# Reading the interface between a nanobody and a DUF6894 protein

The starting design is a 122-residue nanobody directed at a DUF6894 domain-containing protein from Methylobacteriaceae. Nothing here has been tested at the bench: a model predicts every structure and every effect on binding.

Target sequence: MPRYFFDVEDGVRTVDEVGTELEGPQAAALEAIKTMLEIGRFEAVIKNERRLNVLVRNEQGSPIYRTEMLIGAIWFIDEGHGAGSNL

Starting nanobody: QVQLQESGGGLVQAGGSLRLSCAASGRILPAYSLGWFRQAPGKEREFVAAVLVASGRTYNADSVKGRFTISRDNAKNTVSLQMNSLKPEDTAVYYCAANDYFSNEPSEYTYWGQGTQVTVSS

Folding the sequences together gives this model.
């Protein structure tokens, strides 16, 4: 089976040097989405913005698929900050 | 379907080191977590460390941070736990485990090895 590599970026870049054998590029794309969502779930933090992407590379090192999530968040209350920008 | 087999357990003096290995076979998917749990006599199974397959990101229980390092071998289908500065309270049966998502809860893991005994003498 072909081997695919799943690089993760969310402010920290993690290069996959091991890879995973999968039946083809659609299986690799699905695993990239699952991986992105699982990292997002487990490493959820309270921040105004979170960006997370997964890049799939084939055995030749060529990108074949990229999936990305962007979380934007705002507070409707003052969660402990004083008078912020009054200027 | 995933099969897991631990090795490397044994008796070691306090302050010593030990390396556990887990041979994994079957379909190990990128979203899976591979990890180690342990169970001391009379206690429940507790999380030790895990690695996410695709990202290589690792997580450690607070009690072992700075002493234990989990890694996945690039050339083999093996997950290893390097255990340094061992203490008597680290004495337990250590289990390799796998799941199709990360959790630090043993009840959520689908695949388990048979366990390997680690005994740390004072």
């Amino acid at each position: 089976m072909p081997r695919y590599f799943f690089d993760v970026e969310d402010g920290v870049r993690t290069v996959d040097e091991v890879g995973t054998e999968l039946e083809g590029p659609q299986a690799a794309a699905l695993e990239a989405i699952k991986t992105m969502l699982e990292i997002g779930r487990f490493e959820a933090v309270i921040k105004n913005e979170r960006r997370l992407n997964v890049l799939v590379r084939n055995e030749q090192g060529s990108p074949i698929y990229r999936t990305e999530m962007l979380i934007g968040a705002i507070w409707f209350i003052d969660e402990g900050h004083g008078a912020g920008s009054n200027l | 379907q995933v099969q897991l087999q631990e090795s490397g357990g044994g008796l070691v003096q306090a302050g010593g080191s030990l390396r556990l290995s887990c041979a994994a076979s079957g379909r190990i998917l990128p979203a899976y977590s591979l990890g180690w749990f342990r169970q001391a006599p009379g206690k429940e199974r507790e999380f030790v460390a895990a690695v996410l397959v695709a990202s290589g990101r690792t997580y450690n229980a607070d009690s072992v941070k700075g002493r234990f390092t989990i890694s996945r071998d690039n050339a083999k289908n093996t997950v290893s736990l390097q255990m340094n500065s061992l203490k008597p309270e680290d004495t337990a049966v250590y289990y390799c485990a796998a799941n199709d998502y990360f959790s630090n809860e043993p009840s959520e893991y689908t695949y388990w090895g048979q366990g390997t005994q680690v005994t740390v003498s004072s």

Numbering runs sequentially along each chain rather than following an antibody scheme, and all swaps are in the nanobody.

CDR1 rests against the target's Phe6, Thr20, Glu31 and Lys34. CDR2 stretches from the target's strand residues Phe6 and Val8 to its Asp10 and helical Phe42 and Glu43. CDR3 meets the target helix at Glu38, Arg41 and Phe42, while the framework touches the target's Val18.

## I28T and L29D

Q: How does the starting design take I28T and L29D in CDR1?

A: This candidate is predicted to weaken binding, and its pose is uncertain. Ile28 only grazes the target's Thr20, but Leu29 lies against its Glu31, where an aspartate might be repelled.

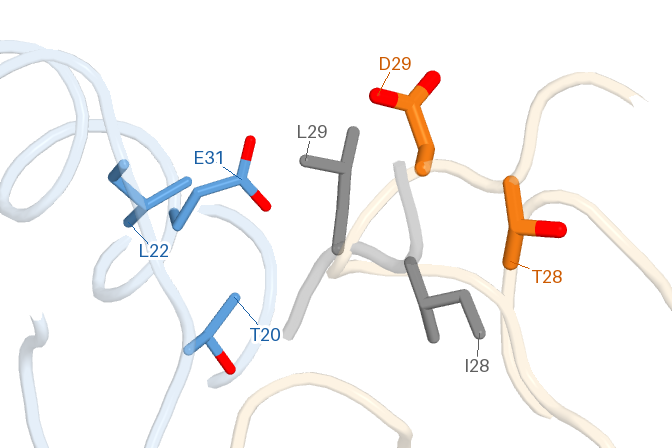
L29D and I28T near the target's Thr20, Leu22 and Glu31, with old side chains gray, new ones orange and target residues blue. Each close-up shows one of several predicted models, with close polar atoms joined by dashes; the text counts only contacts that most of the models share.

## V53T and R57L

Q: What do V53T and R57L do in CDR2?

A: Predicted affinity is lower, with no reliable placement. Val53 has no lasting contact, whereas Arg57 forms salt bridges with the target's Asp10 and Glu43. Leucine cannot pair with those acids, a likely cost.

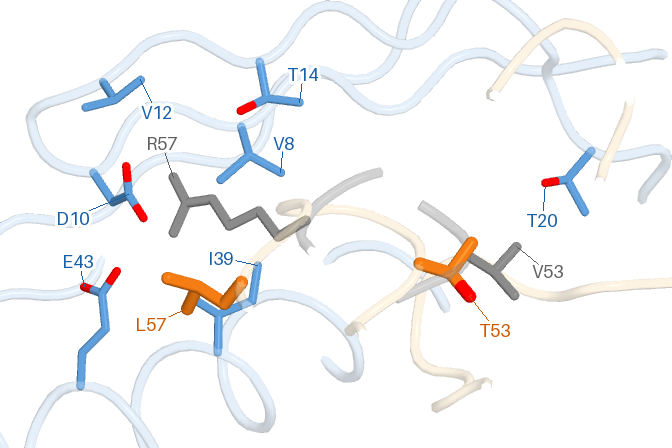
R57L and V53T, with target residues including Asp10, Ile39 and Glu43.

## R57P and F102Y

Q: How does R57P fare alongside F102Y in CDR3?

A: It is a poorer predicted binder, and its position is unresolved. Proline removes Arg57's charge and constrains the backbone. Tyrosine adds a hydroxyl to a ring that sits against the target's Phe42. Either could matter.

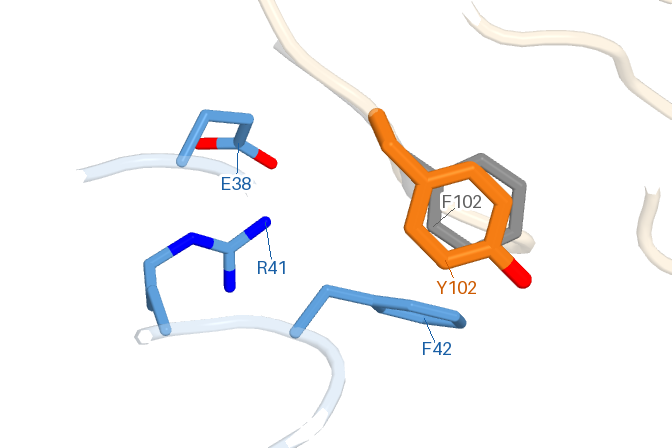
F102Y, laid onto the earlier pose, beside the target's Glu38, Arg41 and Phe42.

## P30A and Y59F

Q: What follows from P30A in CDR1 and Y59F in CDR2?

A: The pair is predicted to impair binding and yields no dependable pose. Alanine offers less surface than Pro30, which touches the target's Phe6, Thr20 and Glu31. Phenylalanine lacks the hydroxyl with which Tyr59 can hydrogen-bond to the target's Glu43.

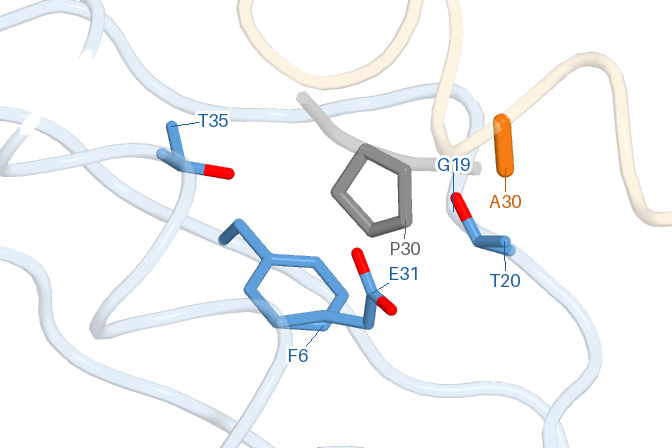
P30A, laid onto the earlier pose, near the target's Phe6, Thr20 and Glu31.

## A54I and F102V

Q: What happens with A54I in CDR2 and F102V in CDR3?

A: Predicted affinity is much higher, and this candidate becomes the running best. Ala54 reaches only the target's Phe6; isoleucine also meets Thr20, Glu31 and Thr35, apparently filling space between strand and helix. Val102 keeps the contact with the target's Phe42 and the backbone hydrogen bond to Arg41, and adds packing and a backbone bond with Glu38.

The nanobody also shifts. Framework Arg72 gains a salt bridge to the target's Asp16, and Asn74 hydrogen-bonds to the target's Thr20 and Gly19 backbone. In CDR1, Pro30 leaves the target's Phe6 and Ala31 leaves its Lys34. Neither swap can claim the gain alone.

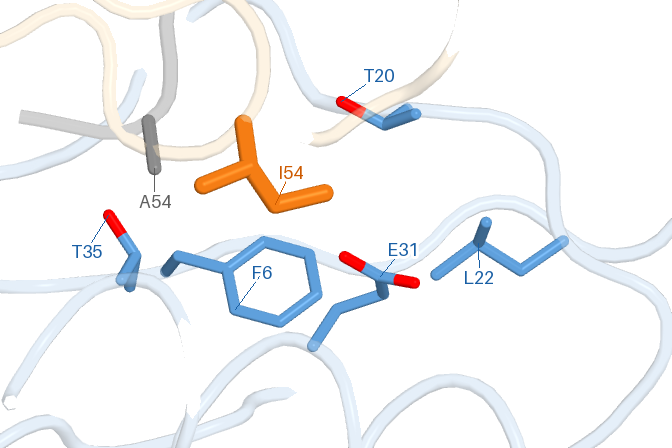
A54I among the target's Phe6, Thr20, Leu22, Glu31 and Thr35.

## I54A and D100R

Q: What if I54A restores the alanine while D100R alters CDR3?

A: Binding is predicted to weaken sharply, and the pose becomes doubtful. Alanine probably gives up Ile54's wider packing. Asp100 has no stable target contact, but reversing its charge could also contribute.

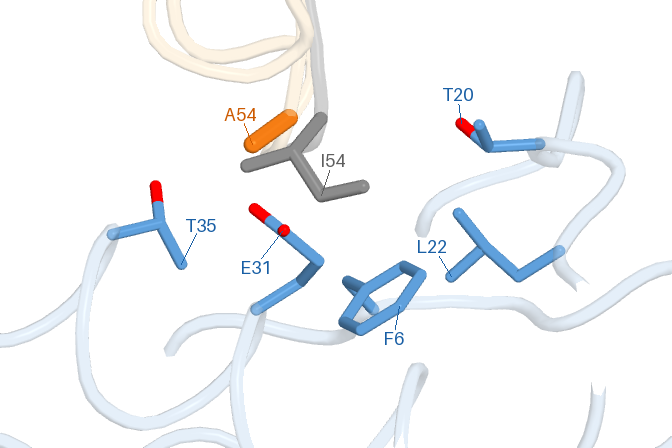
I54A, laid onto the earlier pose, with the target's Phe6, Thr20, Glu31 and Thr35.

## P30L and Y101N

Q: How do P30L in CDR1 and Y101N in CDR3 compare with the running best?

A: They make a far poorer predicted binder that cannot be placed reliably. Pro30 touches the target's Glu31, and Tyr101 only brushes its Glu38 and Arg41. Such modest contacts hardly explain the drop; altered loop shape is one possibility.

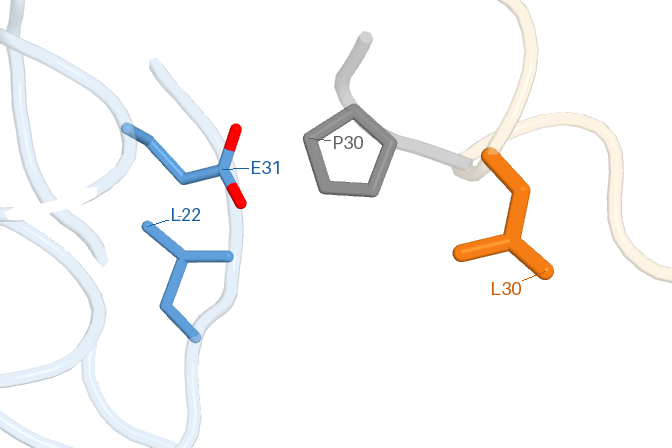
P30L, laid onto the earlier pose, near the target's Leu22 and Glu31.

## Y32V and N104T

Q: What comes of Y32V in CDR1 with N104T in CDR3?

A: They are predicted to strengthen binding, and both join the running best. Tyr32 has no persistent contact, but valine rests against the target's Glu38. Thr104 packs against the target's Phe42, which asparagine only skims. The nanobody's Ser55 also gains packing and a hydrogen bond with the target's Thr35, and Tyr101 settles against its Arg41. Compact, branched side chains may let the helix seat more closely.

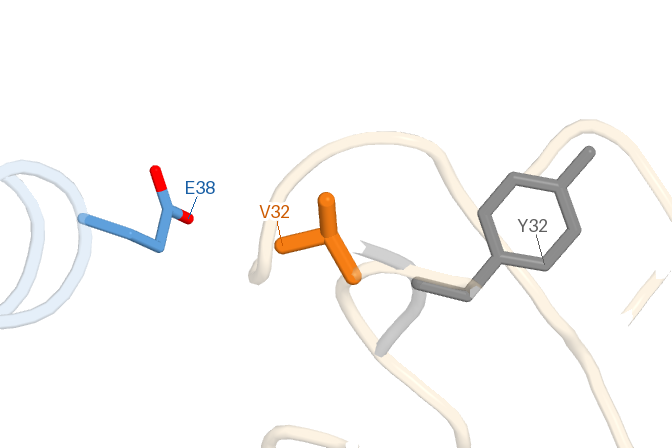
Y32V beside the target's Glu38.

## L52H and Y59G

Q: What is the effect of L52H and Y59G in CDR2?

A: Predicted affinity is much lower, with no trustworthy pose. Leu52 lies on the target's Glu38 and Ile39, where polar histidine may fit less well. Glycine removes the whole Tyr59 side chain, which covers the target's Phe42 and bonds to Glu43.

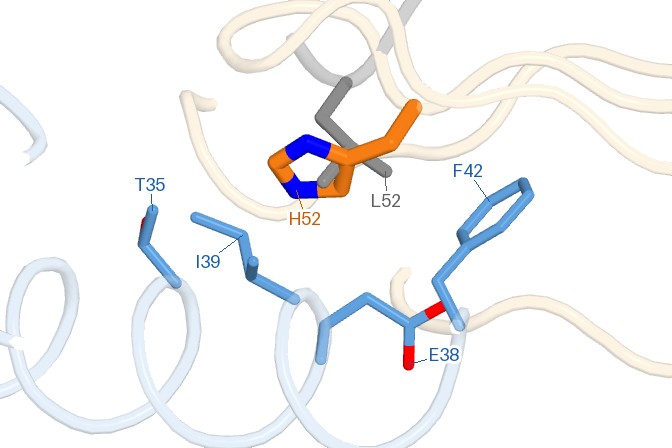
L52H near the target's Thr35, Glu38, Ile39 and Phe42.

## I54V and Y59F

Q: How does CDR2 respond to I54V and Y59F?

A: These small swaps are predicted to impair binding severely. Val54 still packs against the target's Phe6, Glu31 and Thr35, but meets Thr20 through a backbone hydrogen bond instead. Phe59 stays against the target's Phe42 and Glu43 but loses the hydrogen bond to Glu43. Arg57 no longer sits near the target's like-charged Arg50, evidently too little to compensate. Looser filling, the missing hydroxyl or both may be responsible.

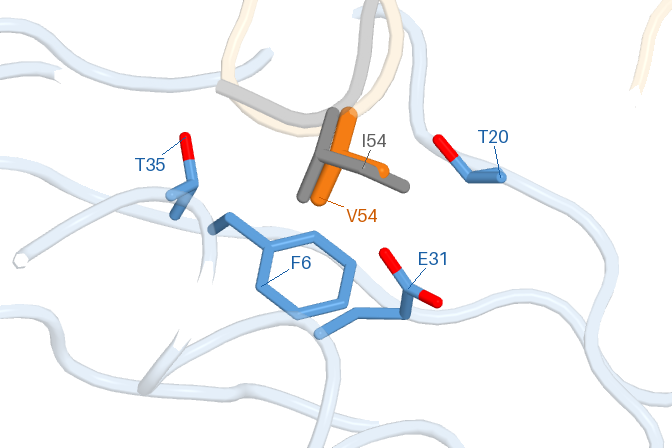
I54V with the target's Phe6, Thr20, Glu31 and Thr35.

## I28T and L29E

Q: What does I28T do when paired with L29E in CDR1?

A: The candidate is a better predicted binder and becomes the running best. Neither position holds a steady target contact before or after, so contacts do not explain the gain. The earlier I28T and L29D candidate used a different acid, in a design where Leu29 still touched the target's Glu31.

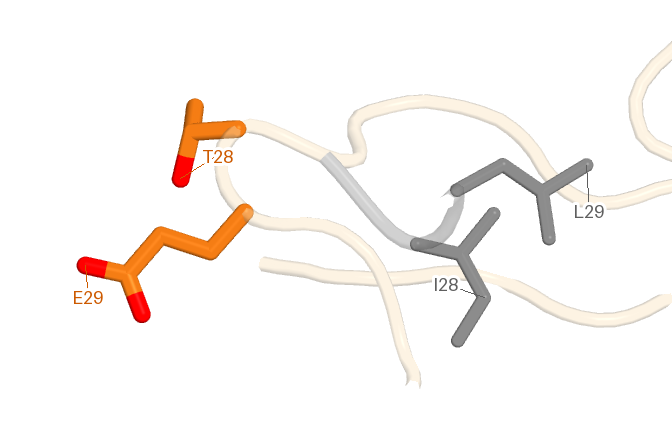
I28T and L29E, with the old binder laid onto the new pose and no target residue close enough to draw.

## R57M and Y59H

Q: Where do R57M and Y59H in CDR2 leave the design?

A: Predicted affinity is far lower, and the model settles on no clear pose. Methionine might mimic Arg57's packing against the target's Ile39, but not its salt bridges to Asp10 and Glu43. Histidine is shorter than Tyr59 and may not reach the target's Glu43 in the same way.

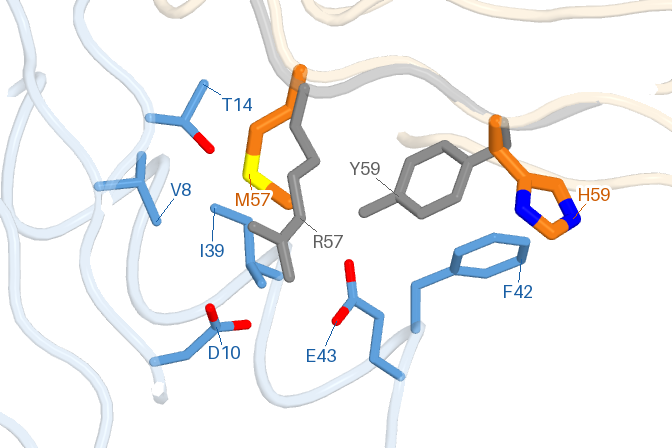
R57M and Y59H, laid onto the earlier pose, with target residues including Asp10, Ile39, Phe42 and Glu43.

## L52F and S55Y

Q: What results from L52F and S55Y in CDR2?

A: They are predicted to weaken binding greatly, leaving the placement uncertain. Leu52 already meets the target's Glu38 and Ile39, and little Ser55 hydrogen-bonds to its Thr35. Aromatic rings here may crowd the helix.

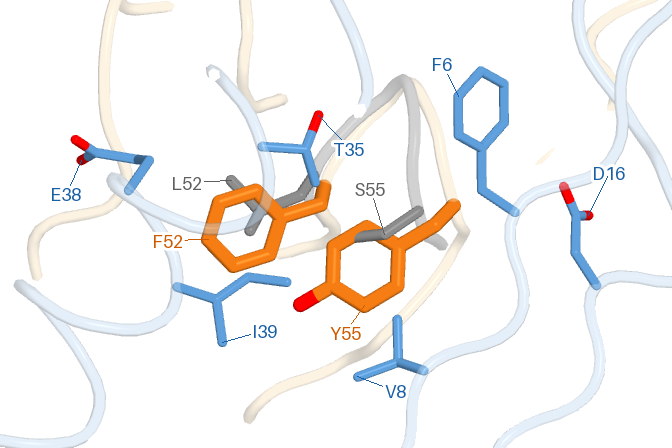
S55Y and L52F, with target residues including Val8, Thr35, Glu38 and Ile39.

## L52H and V102I

Q: How does L52H behave alongside V102I in CDR3?

A: This is a poorer predicted binder. Ile102 retains valine's contacts, but His52 trades the target's Glu38 and Ile39 for Thr35. Ile54 loses the target's Thr20 and Thr35, and Ser55 loses its hydrogen bond. Arg57 gains contacts with the target's Val8, Thr14 and Val12 backbone, apparently without offsetting this. The pattern suggests disturbed CDR2 packing, though neither swap is isolated.

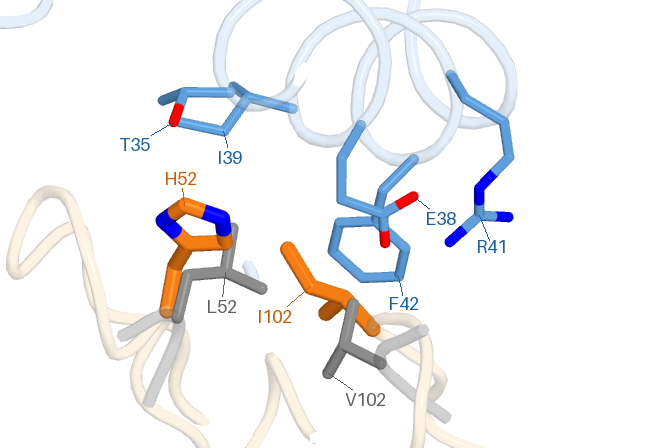
V102I and L52H along the target's Thr35, Glu38, Ile39, Arg41 and Phe42.

## S55T and V102N

Q: What about S55T in CDR2 with V102N in CDR3?

A: Predicted affinity is much lower. Thr55 loses serine's hydrogen bond to the target's Thr35 and only grazes Val8, Thr35 and Ile39. Asn102 bonds to the target's Lys34, abandoning valine's hold on Glu38, Arg41 and Phe42. The nanobody shifts, and CDR1 gains contacts with the target's Leu22, Lys34 and Glu38, while Ile54 loses Thr20 and Thr35. The new contacts seem a poor exchange.

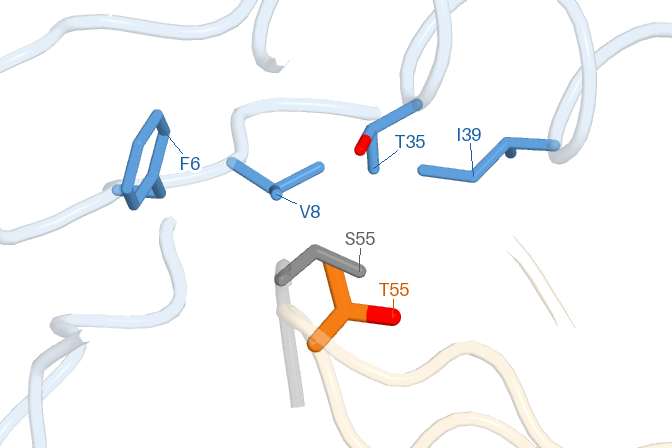
S55T near the target's Phe6, Val8, Thr35 and Ile39.

## I54T and Y101E

Q: How do I54T in CDR2 and Y101E in CDR3 turn out?

A: They are predicted to impair binding heavily. Thr54 keeps the target's Phe6 and Glu31 and hydrogen-bonds to Thr35, but loses Thr20. Meanwhile Ser55 loses the target's Thr35 and Leu52 loses its Glu38. Glu101 replaces tyrosine's packing on the target's Arg41 with a salt bridge, yet lies near the like-charged Glu38. Lost packing and repulsion plausibly outweigh the new bonds.

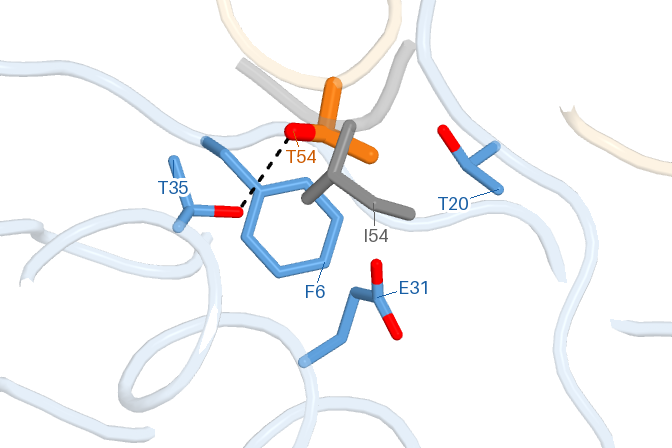
I54T among the target's Phe6, Thr20, Glu31 and Thr35.

## The best design and what the target wants

The overall best carries I28T, L29E, Y32V, A54I, F102V and N104T. It is a far better predicted binder than the start, with a confidently modelled interface.

Final nanobody: QVQLQESGGGLVQAGGSLRLSCAASGRTEPAVSLGWFRQAPGKEREFVAAVLVISGRTYNADSVKGRFTISRDNAKNTVSLQMNSLKPEDTAVYYCAANDYVSTEPSEYTYWGQGTQVTVSS

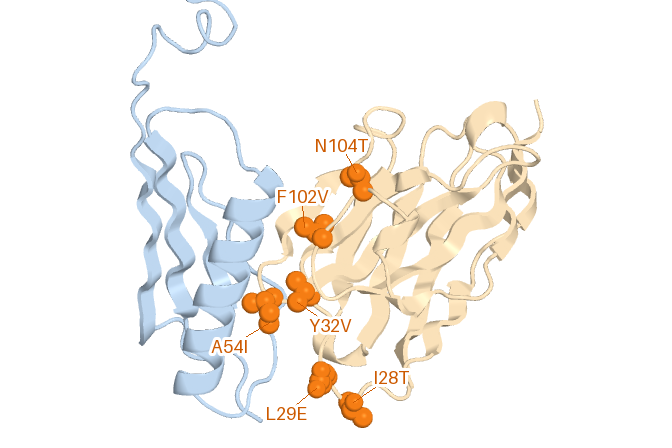
The final complex, with the target pale blue, the nanobody pale orange and side chains that differ from the start as orange spheres.

Because swaps come in pairs, preferences at single positions are inferences. The predictions favor aliphatic side chains at the center: Ile54 between the target's Phe6, Thr20, Glu31 and Thr35, and Leu52 on its Glu38 and Ile39. Along the helix they favor compact residues, with Val32 at the target's Glu38, Thr104 at its Phe42, and Val102 touching both while its backbone bonds to Glu38 and Arg41. Tyr101 covers the target's Arg41.

The favored polar partners are Arg57 for the target's Asp10 and Glu43, Tyr59 for its Glu43, and Ser55 for its Thr35. Framework Arg72 and Asn74 hold the target loop at Asp16, Gly19 and Thr20.

The predictions argue against shrinking position 54, putting rings at 52, enlarging 55, removing the charge at 57 or the hydroxyl at 59, and placing an acid at 101 or asparagine at 102. Here a new hydrogen bond or salt bridge is not expected to help when existing packing is lost with it.